Mutating a helical minibinder against a TetR family regulator

The binder covered a largely hydrophobic, mostly helical surface of a TetR family transcriptional regulator from Actinomycetes, with loops and arginines at its edges. The target sequence may represent a single domain of that protein.

Target: MLHRHFTDFDAFLAELILDRVRGIEDRTTTLRAAAGTGSVVDNLVDALQDLFGPVTVAIVALITFRDGLRARLREAGLTGIPLAMQGTAMIAAYLTAERKLRRLAGDADIDTLAPTLVGAGHLLFADRTIAPPQTAAVRKMVTTVIAGALRPLPS

Starting binder, 93 residues: SKEEKKEKFKRKKEKVMKRLDKVEKEVDSLIEKIKDDEEFKKLYEDLKDLKKFIEVLRSDLEKVEGNVGFPEAIDEILDLIEKYLKSVKEEIS

Folding the sequences together gives this model.
């Protein structure tokens, strides 16, 4: 019985997705530790490229047509776009750390910025005609989204 | 250095491309072995979808020019695929 479940492709795919979800806590710790170093834009670009790497995009291409996979993910508490909720929490935690360090404006609306970055990131990476996007395209999107929240330094 | 990072990325990309080729040949061999076997019809369809998944990974890797984490992510996926294929081979032997 257990050996047949082990050869089930939807079980394999679900395990792969759940393993990546569990890994987001470690990635969140790493990203938060980067707060105060480098540029906010570059740290966000790196985080989005890691979150929406080829594994995530390739999996989304298969989820649409595999009812068994979607059912298994729902049973594990995952709905919609894989990693989106966990990725939003990761980005929010990082932006909160940067706001505390005053690298973002004190009134930066992180509850809107984080899901905006993740949603726009998902759309950019999901376009298979030019995917994966060039780093410059990801950087342009991030810069545009967070420009109003960056804390200018007195010159 | 920037040139050193570019060479390291190129070498890793080439290594992962070769590994993708090896895994894809393994999948093709399994598909051929079971293609006319009614007992393994579902497995046959699953292996065809796995082949399409590998093709997407290859296409994306071919297009990437400087994301240092990208080939490592595919390497990790290939570890899991090989574990799955080991189970498949045990099932059909």
């Amino acid at each position: 019985m257990l050996h047949r479940h082990f050869t089930d492709f939807d079980a394999f795919l679900a395990e792969l997705i759940l393993d990546r979800v569990r890994g987001i806590e470690d990635r969140t710790t790493t990203l938060r530790a980067a707060a105060g170093t480098g540029s906010v834009v570059d740290n966000l670009v790196d985080a989005l490229q890691d979150l929406f790497g080829p594994v995530t995009v390739a999996i989304v291409a298969l989820i649409t047509f595999r009812d068994g996979l979607r059912a298994r993910l729902r049973e594990a508490g995952l709905t919609g776009i894989p990693l989106a909720m966990q990725g939003t929490a990761m980005i929010a935690a990082y932006l909160t750390a940067e706001r505390k360090l005053r690298r973002l404006a004190g009134d930066a609306d992180i509850d809107t910025l984080a899901p905006t970055l993740v949603g726009a990131g998902h759309l950019l990476f999901a376009d298979r005609t030019i995917a994966p996007p060039q780093t410059a395209a990801v950087r342009k999107m991030v810069t545009t989204v967070i420009a109003g929240a960056l804390r200018p330094l007195p010159s | 250095s920037k040139e050193e990072k570019k060479e390291k990325f190129k070498r890793k990309k080439e290594k992962v491309m070769k590994r993708l080729d090896k895994v894809e040949k393994e999948v093709d061999s399994l598909i051929e072995k079971i293609k006319d076997d009614e007992e393994f019809k579902k497995l046959y369809e699953d292996l065809k979808d796995l082949k399409k998944f590998i093709e997407v990974l290859r296409s994306d890797l071919e297009k990437v020019e400087g994301n240092v984490g990208f080939p490592e992510a595919i390497d990790e996926i290939l570890d899991l695929i090989e574990k799955y294929l080991k189970s498949v081979k045990e099932e059909i032997s």

At the outset, the binder's second helix lay along target Phe9, Pro54, Ala58, Ile59 and Leu62, forming salt bridges to Arg66 and Arg128. Its third helix covered target Phe6, Thr7, Phe9, Phe12, Leu16 and Val55. Each step mutated the binder and was compared with the parent sequence, meaning the best design up to that point. All complexes were modelled and all binding outcomes predicted from them; nothing was measured.

The first step, Ser87→Asn in the third helix, was predicted to be deleterious. The serine had rested against target Phe6, whereas the asparagine found no lasting contact. Its polar amide may have been a poor partner for the aromatic ring.

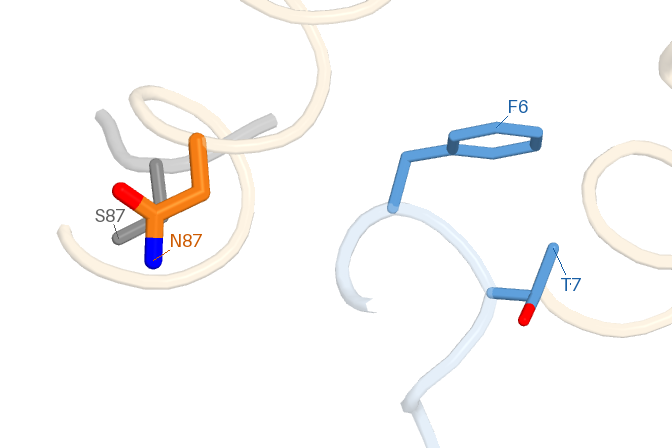
Ser87→Asn near target Phe6 and Thr7, with the old side chain in gray, the new one in orange and target residues in blue. Dashes in these pictures mark polar contacts in a single prediction; the discussion ignores those that don't recur across predictions.

Ser87→Ile, at the same position, was predicted to be neutral. Isoleucine kept the contact with target Phe6, while binder Lys63 gained one with target Pro132 and binder Tyr84 lost target Thr7. A more hydrophobic side chain seemed to offer no advantage here.

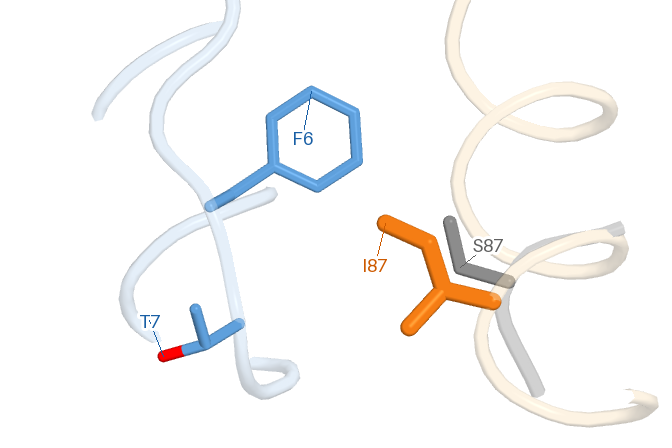
Ser87→Ile beside target Phe6 and Thr7.

Leu57→Tyr, in the second helix, was strongly disfavored by the calculation. The leucine had only grazed target Pro54 and Ala58, yet with tyrosine the model could not place the binder reliably. Light contact apparently did not mean there was room for a phenol ring.

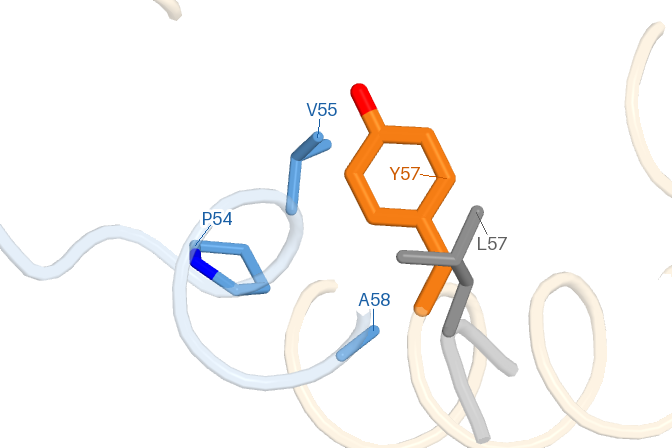
Leu57→Tyr with target Pro54, Val55 and Ala58.

With Tyr84→Leu in the third helix, the modelled interaction got much weaker. The tyrosine had lain against target Thr7, Phe9 and Phe12, and the mutant had no dependable binding position. Leucine is hydrophobic too, but probably lacked the reach and flat face to engage both phenylalanines.

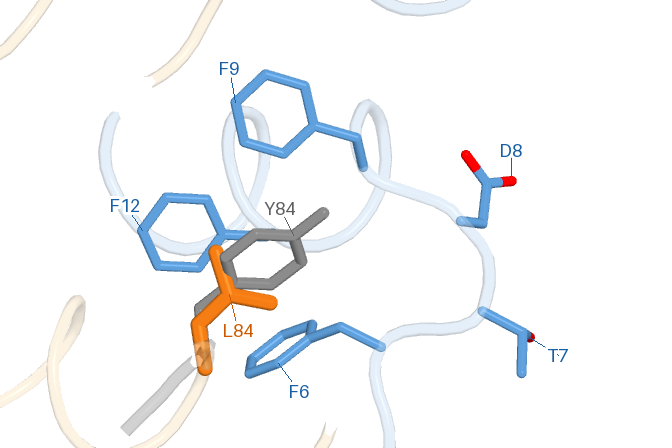
Tyr84→Leu among target Phe6, Thr7, Asp8, Phe9 and Phe12.

Phe53→Ile, in the second helix, left the prediction about unchanged. Isoleucine retained the phenylalanine's contacts with target Ala58 and Leu62 but lost Ile59. Binder Asp49 picked up target Leu62, and binder Lys63 reached target Pro132, perhaps making up the difference. This patch did not appear to require an aromatic ring.

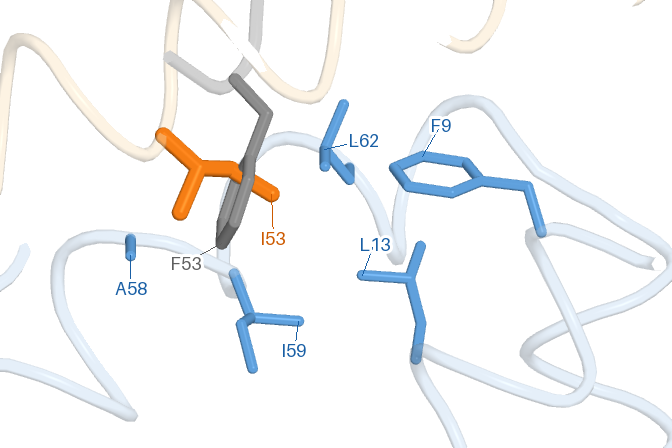
Phe53→Ile with target Phe9, Leu13, Ala58, Ile59 and Leu62.

Asp46→Ile, earlier in that helix, made the binder far less likely to bind, by the model. The aspartate had touched target Phe9 and formed a salt bridge with target Arg66; the mutant could not be docked with confidence. Isoleucine cannot pair with arginine, so the lost charge was the likely cause.

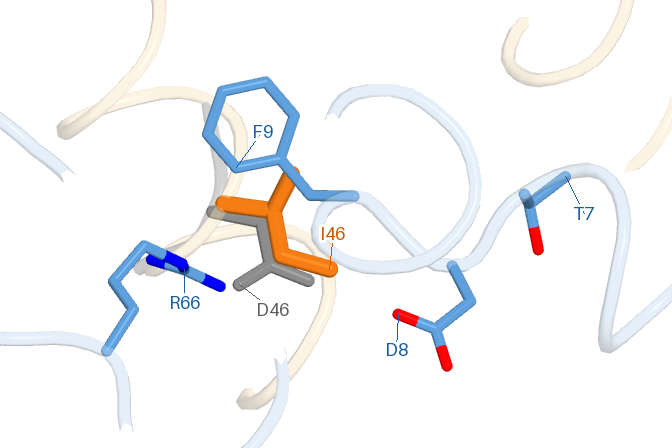
Asp46→Ile, with the variant laid onto the earlier design's pose, near target Thr7, Asp8, Phe9 and Arg66.

The calculation disfavored Ile77→Leu in the third helix. Both isomers sat against target Leu16 and Val55, so the contacts did not explain the decline. Isoleucine's branch close to the backbone may simply have fitted better.

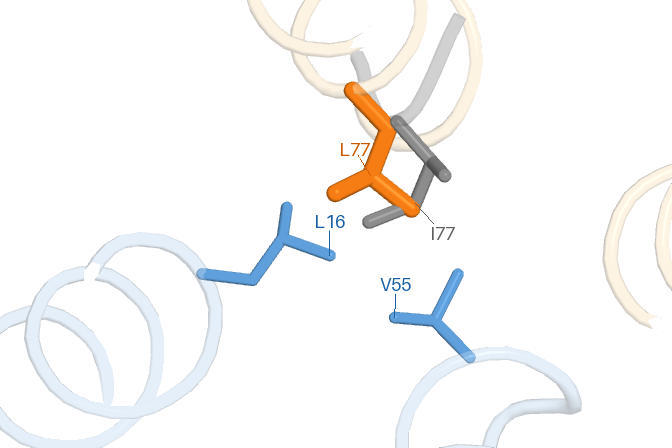
Ile77→Leu next to target Leu16 and Val55.

Ile81→Trp, one turn along, was predicted to be strongly deleterious. The isoleucine had only brushed target Phe12, and tryptophan left the binder's placement uncertain. The large indole may have crowded the interface or disturbed the binder's own helix packing.

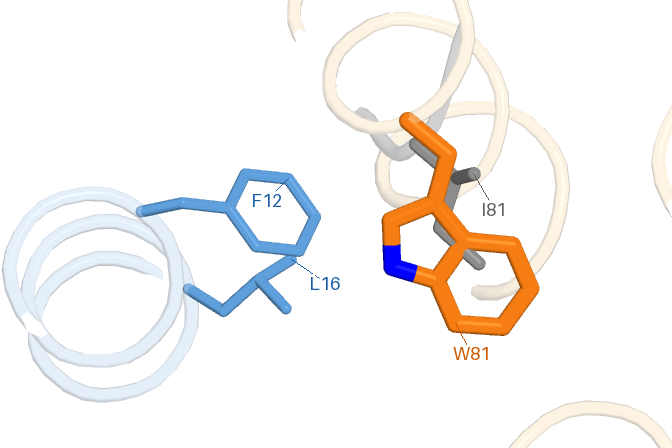
Ile81→Trp near target Phe12 and Leu16.

Phe70→Asp, in the loop between the second and third helices, was favored by the calculation and entered the parent sequence. The phenylalanine had leaned on target Pro54, while the aspartate had no persistent partner. Binder Phe53 traded target Leu62 for Val55, and binder Val56 gained target Pro54. Binder Asp60 lost target Pro132, and binder Ile77 lost target Val55. These exchanges did not clearly explain the gain, though removing a bulky loop residue may have let the helices settle differently.

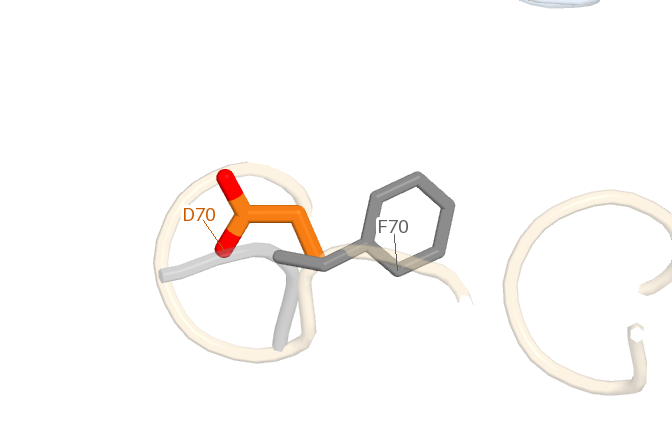
Phe70→Asp, with the old binder laid onto the new pose and no target residue close enough to draw.

Leu80→Trp, in the third helix, made the modelled interaction stronger and was carried forward. Leucine had touched target Phe12, Glu15 and Leu16; tryptophan kept these and extended to Phe6 and Asp19. The binder shifted, bringing its Ile74 onto target Pro54 and its Ile77 back onto Val55. Binder Phe53 returned to target Leu62, leaving Leu16 and Val55, and binder Val56 left Pro54. The broad indole, with its polar NH, plausibly suited a site where hydrophobic and acidic residues meet.

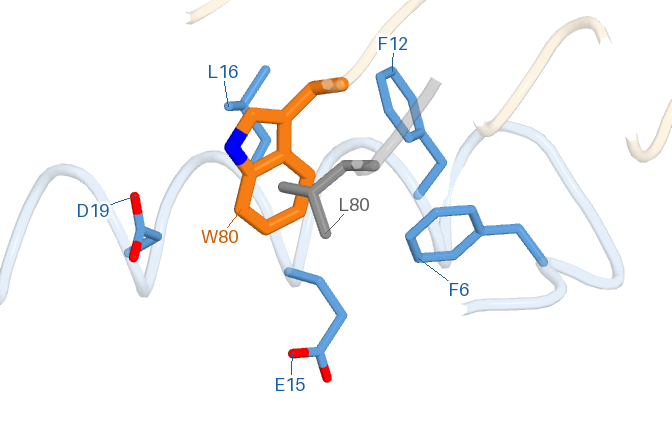
Leu80→Trp against target Phe6, Phe12, Glu15, Leu16 and Asp19.

Leu50→His, in the second helix, was heavily disfavored by the calculation. The leucine had covered target Phe9, and no trustworthy arrangement emerged with histidine. Burying a polar imidazole against that ring was probably costly.

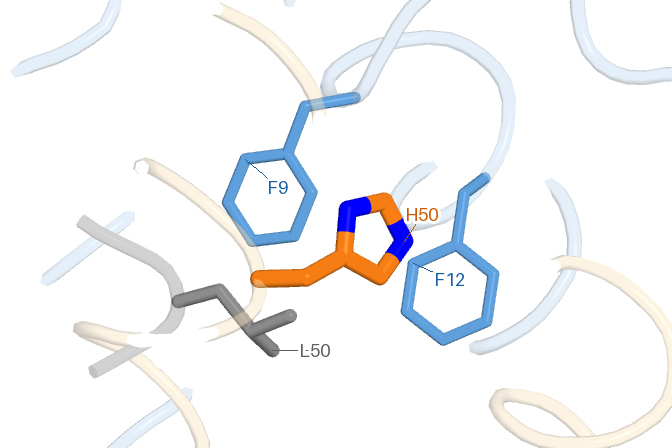
Leu50→His beside target Phe9 and Phe12.

After Phe53→Tyr the binder was less likely to bind, by the model. Tyrosine still met target Ala58 and Leu62 but not Ile59. Isoleucine had lost the same contact without penalty in an earlier parent sequence, so the likelier problem was a hydroxyl placed in nonpolar surroundings.

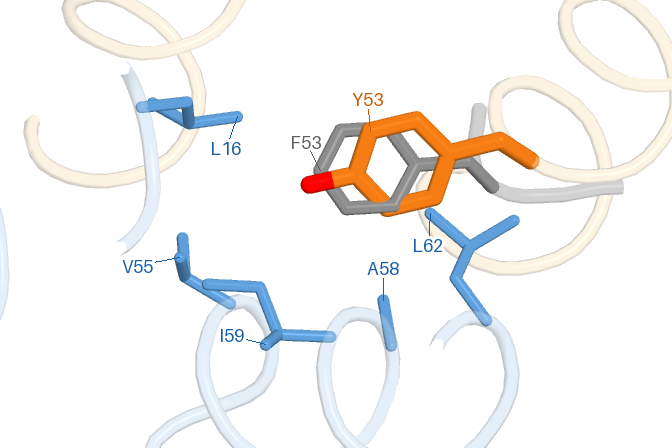
Phe53→Tyr with target Leu16, Val55, Ala58, Ile59 and Leu62.

Leu57→Tyr, repeated in the updated parent sequence, was again predicted to be strongly deleterious. The leucine now sat against target Pro54 and Val55, and so did the tyrosine. However, binder Val56 lost target Ala58 and binder Ile74 lost target Pro54, suggesting that the ring propped neighboring residues away from the surface.

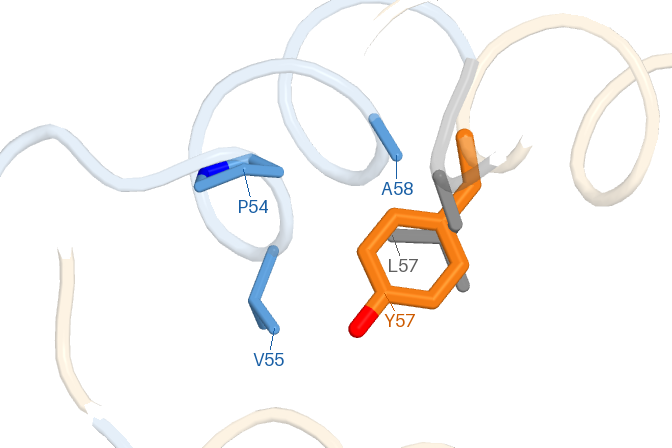
Leu57→Tyr in the updated parent sequence, with target Pro54, Val55 and Ala58.

The modelled interaction got much weaker with Asp49→Lys in the second helix. The aspartate had formed a salt bridge with target Arg66, and the mutant had no well-defined binding position. Reversing the charge presumably turned attraction into repulsion, next to an arginine that already had binder Lys42 nearby.

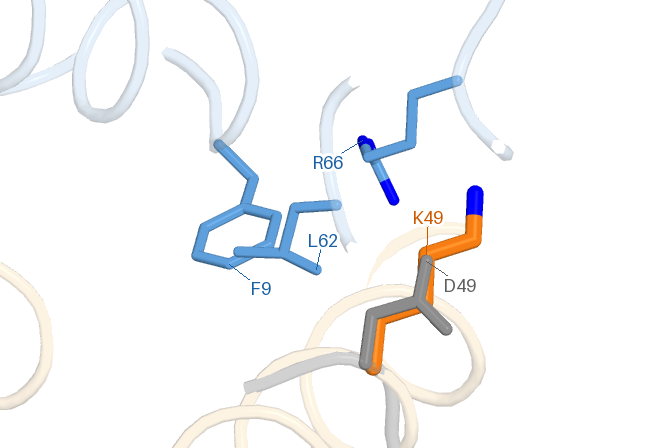
Asp49→Lys, with the variant laid onto the earlier design's pose, near target Phe9, Leu62 and Arg66.

Val56→Ala, also in the second helix, was neutral in the calculation. Valine's contact with target Ala58 dwindled to a light touch, while binder Glu91 gained one with target Thr7. The valine's extra bulk seemed to contribute little.

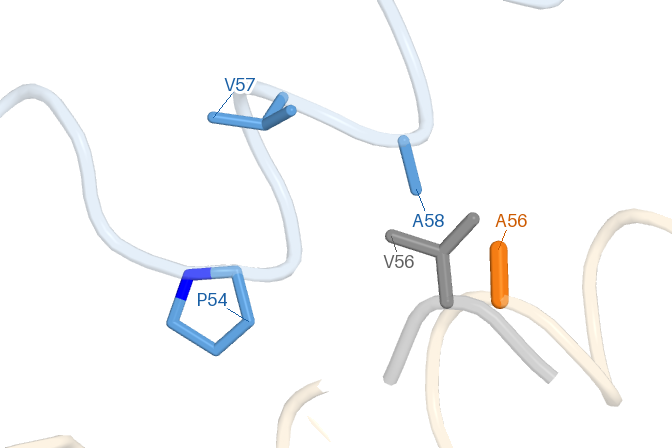
Val56→Ala near target Pro54, Val57 and Ala58.

Ser87→Asp made no real difference to the prediction. In this parent sequence the serine touched target His5 and hydrogen-bonded to the backbone of Phe6. Aspartate gave up both and only skimmed target Thr7, which binder Tyr84 now contacted. Losing Phe6 was therefore not always costly, and the contacts left it unclear why asparagine had fared worse.

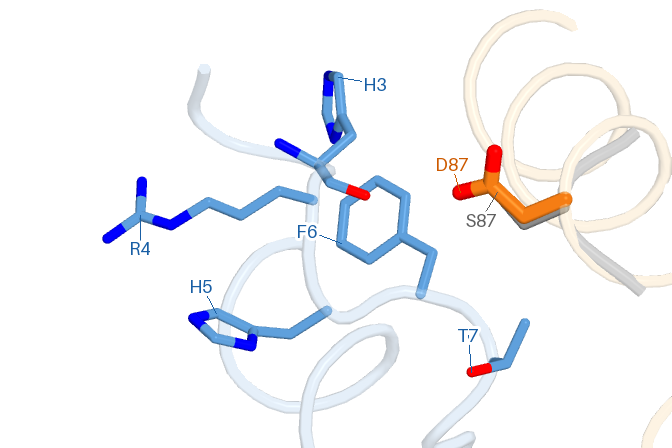
Ser87→Asp alongside target His3, Arg4, His5, Phe6 and Thr7.

Asp60→Gln, late in the second helix, was predicted to be beneficial and joined the parent sequence. The aspartate had touched target Pro54 and Pro132 and formed a salt bridge with Arg128. Glutamine kept Pro54, exchanged Pro132 for Val57, and replaced the salt bridge with hydrogen bonds to the backbone of Arg128 and Thr129. Binder Asp49, Val56 and Leu57 also gained target Leu62, Val57 and Ala58, respectively. Being longer and able to donate hydrogen bonds, glutamine probably matched the target loop better than a short carboxylate did.

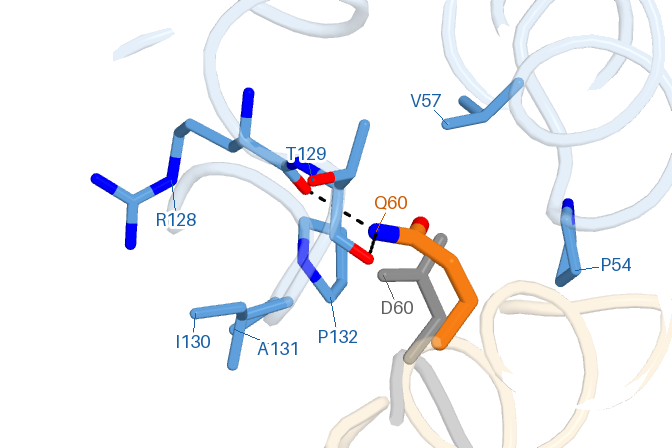
Asp60→Gln with target Pro54, Val57 and the loop from Arg128 to Pro132.

Lys10→Leu, in the first helix, was predicted to be neutral. Neither side chain made sustained contact with the target, consistent with a position outside the interface.

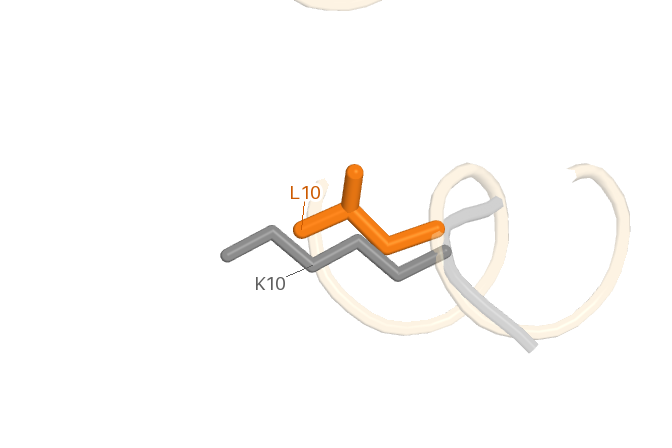
Lys10→Leu, with no target residue close enough to draw.

The best design combined Phe70→Asp, Leu80→Trp and Asp60→Gln. By the model it was far more likely to bind than the starting design, and its interface was predicted with confidence.

Final binder: SKEEKKEKFKRKKEKVMKRLDKVEKEVDSLIEKIKDDEEFKKLYEDLKDLKKFIEVLRSQLEKVEGNVGDPEAIDEILDWIEKYLKSVKEEIS

In this complex binder Asp70 formed a salt bridge with target Arg27, although it also lay near the like-charged target Asp50. That bridge had not been evident when the mutation was introduced. Binder Trp80 no longer reached target Phe6, while binder Ser59, Lys63 and Val64 lined the target loop from Ile130 to Pro132.

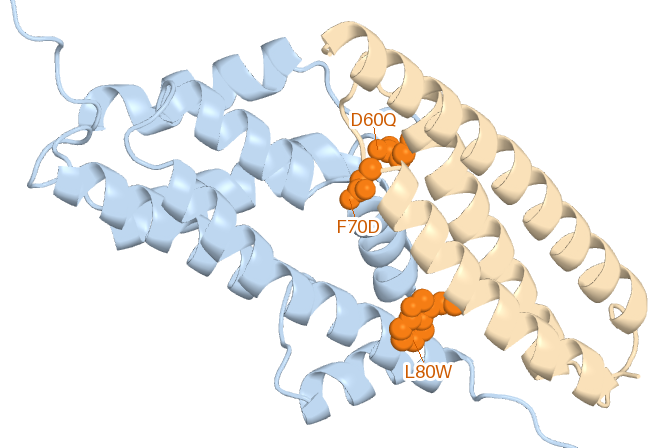
The whole final complex, with the target in pale blue, the binder in pale orange and side chains that differ from the start as orange spheres.

Overall, the predictions favored a closely fitted hydrophobic center with specific polar partners around it. On the binder, this meant Leu50 against target Phe9, aromatic Tyr84 across Phe9 and Phe12, and a large Trp80 over Phe12, Glu15, Leu16 and Asp19. They also favored Ile77 against target Leu16 and Val55, Leu57 against Pro54 and Val55, and a nonpolar residue at 53, either phenylalanine or isoleucine, against Ala58 and Leu62. At the edges they favored aspartates at 46 and 49 facing target Arg66, glutamine at 60 to hydrogen-bond with the target loop backbone, and aspartate over phenylalanine at 70.

The changes to avoid, by the model, were large rings at binder positions 57 and 81, polar groups at 50 and 53, leucine at 77 or 84, and removal or reversal of the negative charges facing target Arg66. Positions 10, 56 and 87 tolerated the substitutions tried, apart from asparagine at 87, but offered no predicted gain.